# Nanobody variants against NADH-quinone oxidoreductase subunit C

The starting design was a nanobody (VHH) that sat against a strand, a helix and the nearby loops of bacterial NADH-quinone oxidoreductase subunit C.

Target sequence: MSLELNDTLQTLVDGLTENFSDKLIEVYQSSGDTFVRVEADSILEISKYLKKKQHFVFLCDVFGNDRYTSDERFEVVYNLMNLRTQTRVFIKVRVEEENPTLESVSSVWKAAGWNEREVYDMFGVRFENHPDLRRIFMPEDFEYFPMRKEFPLLGIPGSIELPNTTPDTE

Starting nanobody: EVQLVESGGGLVQAGGSLRLSCVASGIWSMLLYMAWYRQPPGNERDWVATIKVKNTEYADSVKGRFTVSRDNAKNTLYLQMNSLEPEDTATYYCWDHGKNIWGQGTLVTVSS

Backbone model:
């Protein structure tokens, strides 16, 4: 079994292999989508490369994932498209719970500004050099992050029920 | 889910050769940063060889005798073992660094 990469994705992977070999962690496919995980400290540099040299000019979305693990708890996913070839790639990075920080890519794609605020608001991942990093959905003084897996279990006023991974109640 | 399955182990006389294979199932993952480890009977797991995106590294005890390689088209990692010695007797495991997963192992026994 093997990856099936179209010409655009093969060119991307070859370029990442050549120019960012020490930052490239995984390349895999799931349900027809291609995912590339890179070191968190490389996200801005790689984003510039993806836009300028590989022509992934369209950022479709940035979203978070709470892996609920002791190491690299939070994952941030960048949904990118090369519009000429209509080719999609997902770039992933992981950060630690203790200091969940990434460089903002809002200097590369303007759309990242809002999406990064949403990830910050929901998960508490901070984006350095973001032009206006503040909460969107929650009040500014709300001290919790609603999309973290422990949030519904805390009984905090304003908590929402999430699609849950909770054990069955006894 | 990605699984690693080793094969190619067996009984071989000293001086002989074996080629181990590690096949990654799950059909969708590149083998970017992989390693071989071995666990001799009654001992701890020891590092044998690593293959990264651009380079390979070997434990001193196997340099010149073992060669790690991969074929991403077949989703397979290989360990070519030449000039085998009885001290190479062990269960050999492949490891995927990015996913932090191990195979179940394949036994190599080198007789004198």

All structures and binding effects described here were computed, and none was measured. Numbering is sequential along each chain and follows no antibody scheme.

In CDR1, W28 and M30 made backbone hydrogen bonds with target strand residues Q29 and V27, while L32 lay against target L24, I25 and E26. In CDR2, V53 rested on target T17 and S21, and K54 formed a salt bridge with target E18. In CDR3, the G98 backbone bonded to target R37, and K99 paired with target E26. Each step altered the best nanobody so far, called the parent.

Step 1. W to Y at position 28, in CDR1, left predicted affinity about the same. Tyrosine kept the backbone bond to target Q29 but leaned on target M1, S2 and L3 instead of Q29, and binder N75 gained a hydrogen bond to M1. The trade appeared even, and the parent was kept.

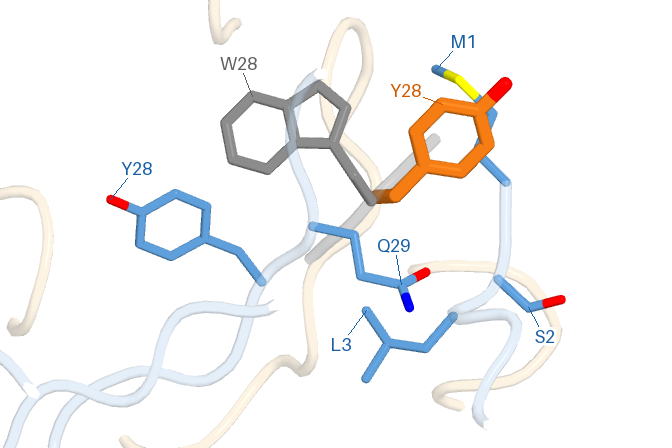
W to Y at position 28, with the old side chain gray, the new one orange, and target M1, S2, L3, Y28 and Q29 blue. Dashes in these pictures mark polar contacts in a single prediction; a bond that most other predictions lack is treated as absent in the text.

Step 2. M to F at position 30, in CDR1, ranked far lower. Methionine had nestled among target L3, V13 and V27, whereas the variant could not be placed reliably. This hydrophobic patch may accommodate a flexible chain more easily than a rigid ring.

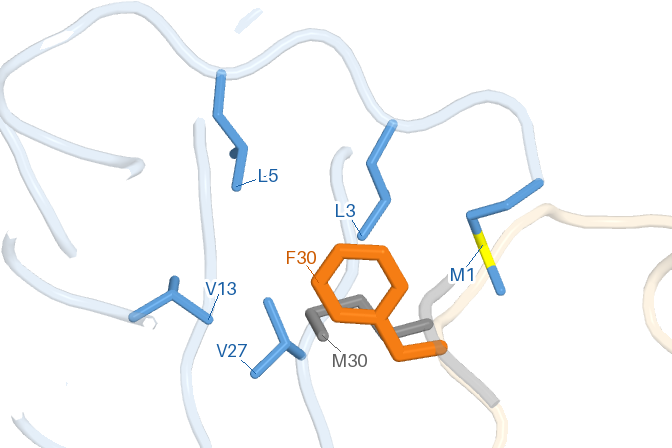
M to F at position 30, with target L3, V13 and V27.

Step 3. With K to H at position 99, in CDR3, predicted affinity fell sharply. Lysine had formed a salt bridge with target E26, which the shorter, mostly neutral histidine probably could not replace. The variant's binding position was too uncertain to confirm this.

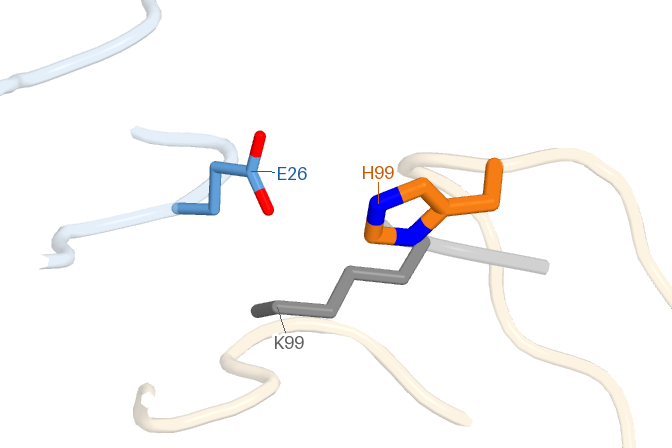
K to H at position 99, beside target E26.

Step 4. V to R at position 53, in CDR2, made the modelled interface deteriorate badly. Valine had fitted against target T17 and S21, and no dependable arrangement emerged with arginine. A long, charged side chain may have been hard to house there.

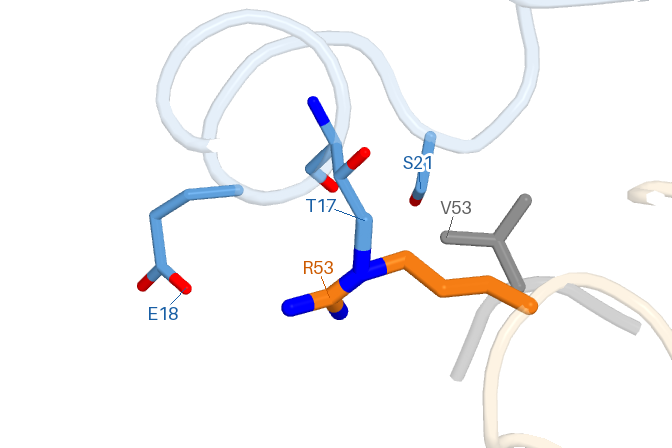
V to R at position 53, with target T17, E18 and S21.

Step 5. L to M at position 32, in CDR1, ranked lower. Leucine had covered target L24, I25 and E26, while the variant's placement was uncertain. Since both residues are hydrophobic, leucine's branched shape may have mattered.

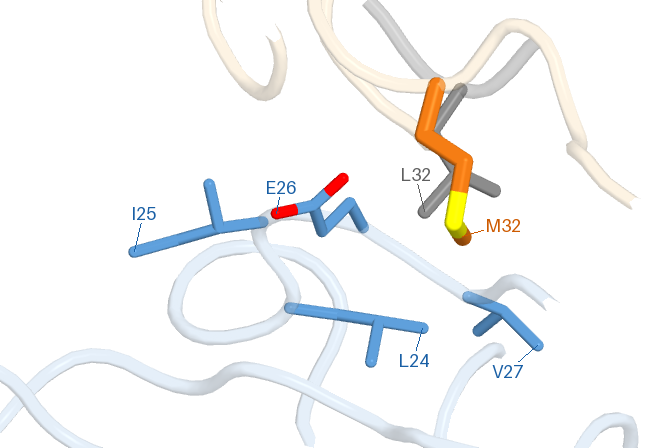
L to M at position 32, along target L24, I25, E26 and V27.

Step 6. I to Y at position 27, in CDR1, made little difference to the ranking, and the parent stayed. Isoleucine had only grazed target M1 and S2, and tyrosine grazed M1, suggesting that neither contributed much.

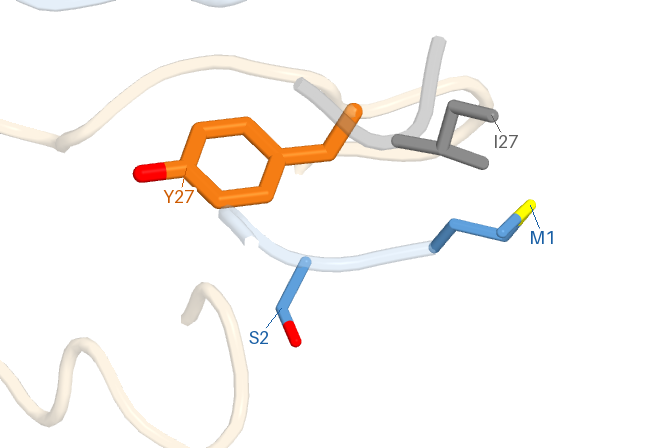
I to Y at position 27, near target M1 and S2.

Step 7. After V to Y at position 53, predicted affinity fell. Valine's fit against target T17 and S21 gave way to a poorly defined complex. Tyrosine is uncharged, so bulk alone may have been a problem here.

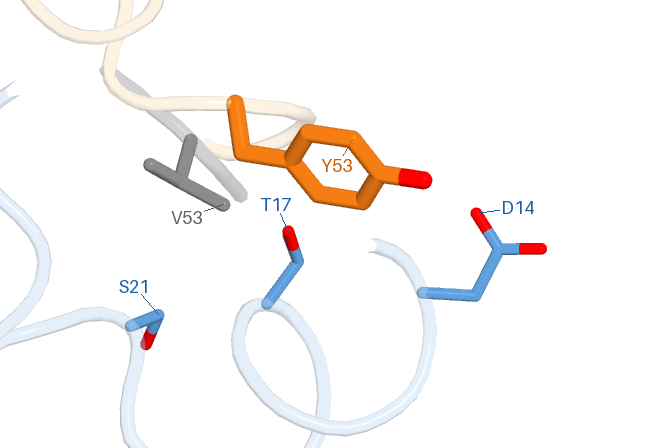
V to Y at position 53, with target D14, T17 and S21.

Step 8. W to N at position 28, in CDR1, together with K to R at position 52, in CDR2, ranked far higher and became the parent. Asparagine kept the backbone bond to target Q29 without tryptophan's packing. Lysine had lacked a steady partner, but arginine, whose guanidinium group can donate several hydrogen bonds, reached the backbone of target D22 and L24 and formed a salt bridge with target E39. Binder Y33 also settled against target I25. The arginine contacts offered a plausible explanation, though this step did not separate the two substitutions.

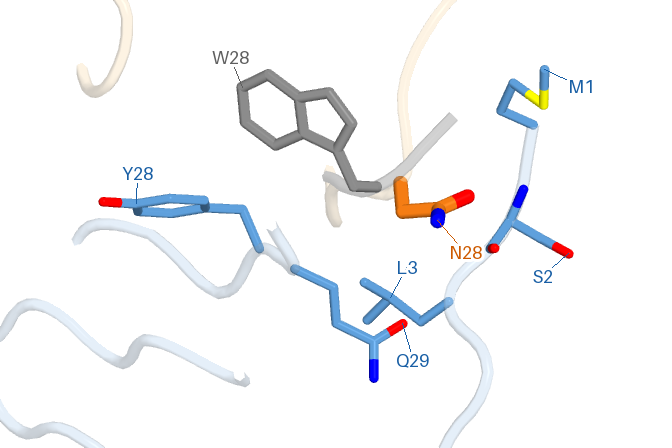
W to N at position 28, with target M1, S2, L3, Y28 and Q29.

Step 9. N to E at position 100, in CDR3, raised predicted affinity and was carried forward. Asparagine had made no lasting contact, whereas glutamate formed a salt bridge with R67 in a target loop. Its added reach and negative charge probably suited that basic residue.

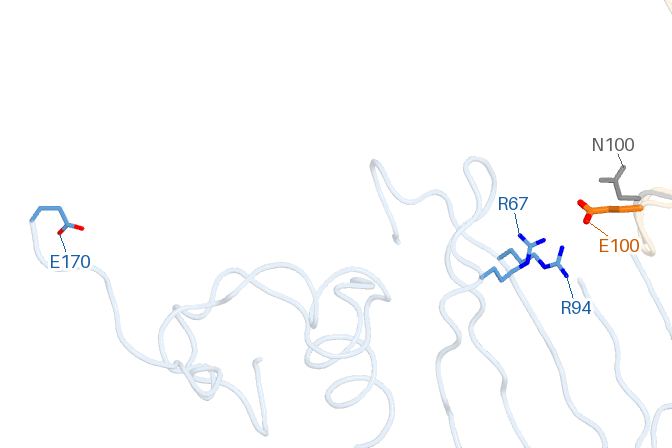
N to E at position 100, with target R67, R94 and E170.

Step 10. With R to Y at position 52, the modelled interface deteriorated greatly. Arginine's bonds to target D22, L24 and E39 vanished, tyrosine found no stable partner, and binder L32 and Y33 lost their packing against target I25. Because binder N28 was still present, this supported a role for arginine itself.

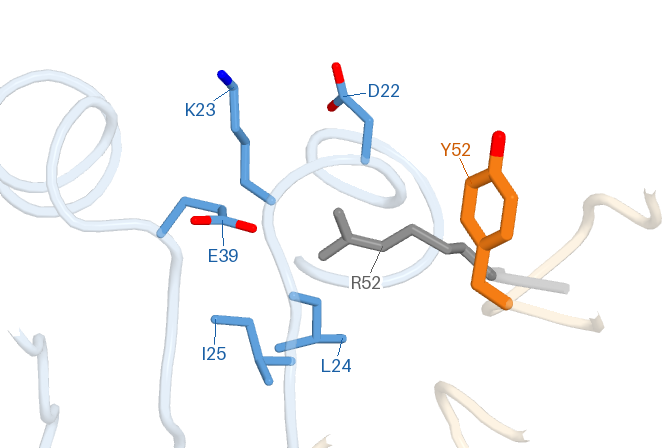
R to Y at position 52, with target D22, L24, I25 and E39.

Step 11. V to K at position 53 ranked far below the parent. Valine had been touching target T17, S21 and L24, and lysine kept T17 and S21 but lost L24. Binder R52 gained packing against target D22, but binder L32 lost its hold on target L24 and I25, suggesting that the long, charged chain disturbed the neighbouring fit.

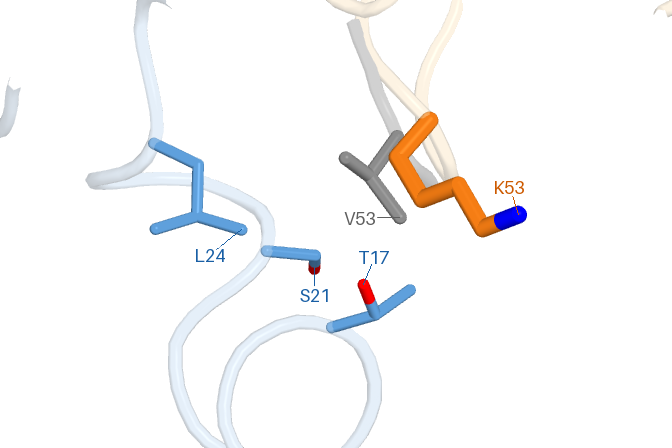
V to K at position 53, with target T17, S21 and L24.

Step 12. N to Y at position 55, in CDR2, left predicted affinity essentially level and was not kept. Both side chains merely brushed target D22. A new contact between binder N28 and target M1 brought no evident benefit.

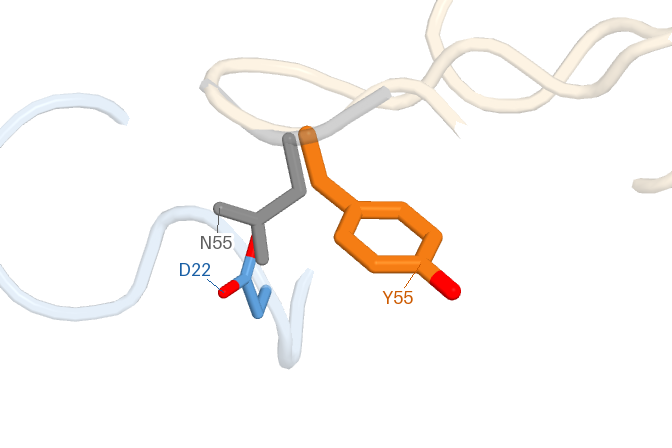
N to Y at position 55, near target D22.

Step 13. V to R at position 53, now made on the current parent, again ranked far lower. Arginine touched target T17 and S21 but lost valine's contact with L24. Binder Y33 also came away from target I25, although binder R52 gained packing against target D22. As with lysine, length or charge seemed to unsettle the surroundings.

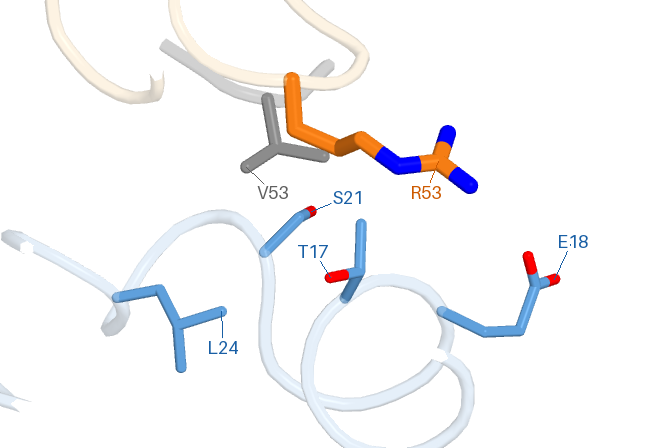
V to R at position 53, with target T17, E18, S21 and L24.

Step 14. E to Y at position 100 caused a steep fall in predicted affinity. The salt bridge to target R67 was lost, and tyrosine only skimmed target D71 and E72. Taken with the earlier asparagine, this pointed to a preference for negative charge.

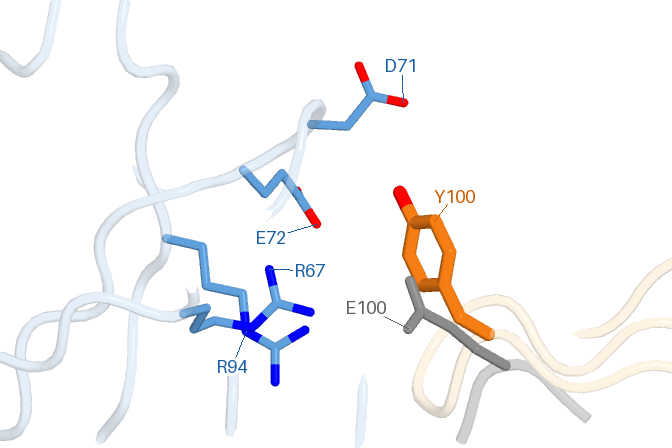
E to Y at position 100, with target R67, D71, E72 and R94.

Step 15. M to I at position 30, combined with K to H at position 99, made the modelled interface deteriorate severely. Isoleucine kept methionine's contacts with target L3 and V27 but missed V13. Histidine hardly reached target E26, lysine's salt bridge partner, and binder K54 lost its salt bridge to target E18. Either substitution, or both, could have been responsible.

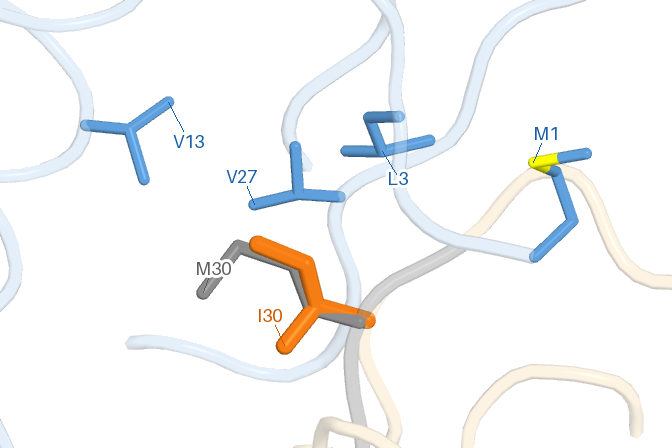
M to I at position 30, with target M1, L3, V13 and V27.

Step 16. With N to S at position 55, the modelled interface improved, giving a new parent. Asparagine had scarcely met target D22, but serine hydrogen bonded to it through both side chain and backbone. The backbones of binder V53 and K54 also bonded to D22, and binder R52 lay against it. The smaller residue probably let CDR2 close around the aspartate, outweighing the loss of K54's salt bridge and hydrogen bond to target E18.

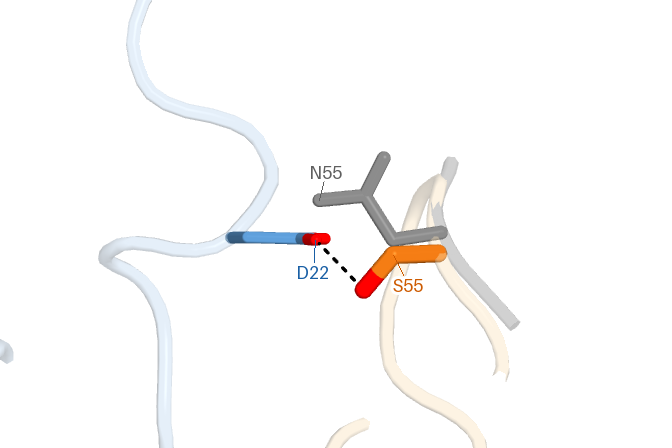
N to S at position 55, beside target D22.

Step 17. V to G at position 53 lowered predicted affinity. Valine had rested on target S21 and made a backbone bond to target D22, whereas glycine only brushed S21. Binder K54 and S55 lost their backbone bonds to D22, and K54 its packing against S21. Glycine's flexibility may have loosened the loop.

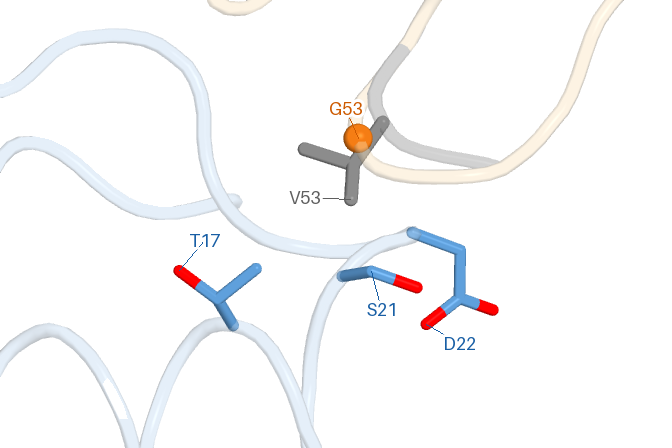
V to G at position 53, with target T17, S21 and D22.

The best design overall came from step 16. It carried W to N at position 28, K to R at position 52, N to S at position 55 and N to E at position 100. It ranked far higher than the start, and its interface was predicted with confidence.

Final nanobody: EVQLVESGGGLVQAGGSLRLSCVASGINSMLLYMAWYRQPPGNERDWVATIRVKSTEYADSVKGRFTVSRDNAKNTLYLQMNSLEPEDTATYYCWDHGKEIWGQGTLVTVSS

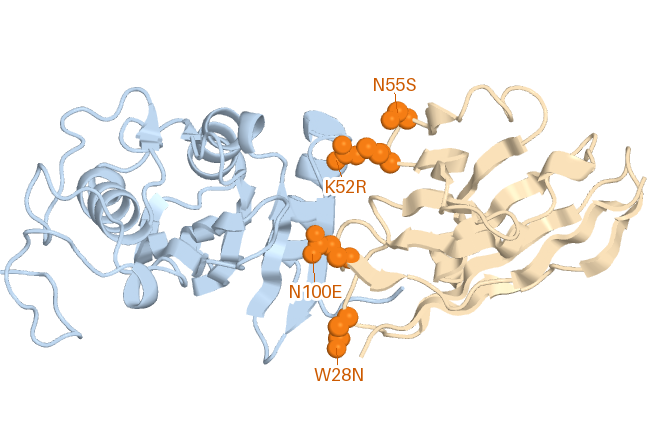
The whole final complex, with the target pale blue, the binder pale orange and the side chains that differ from the start as orange spheres.

Along the target strand, the predictions favored CDR1 backbone pairing with V27 and Q29, supported by hydrophobic side chains. These were a flexible methionine at binder position 30, among target L3, V13 and V27, and leucine at 32, over target L24 to V27. Binder positions 27 and 28 were more tolerant.

In CDR2, the predictions favored arginine at 52, to reach target E39 and the backbone of D22 and L24, with compact valine at 53 and small, polar serine at 55 gathered around target D22. In CDR3 they favored complementary charges: lysine at 99 for target E26, and glutamate at 100, which in the final model paired with target R67 and R94 despite the like charge of nearby E72.

The substitutions to avoid, by these predictions, were bulky or positively charged residues or glycine at 53, phenylalanine at 30, methionine at 32, and aromatic rings in place of the charged side chains at 52, 99 and 100.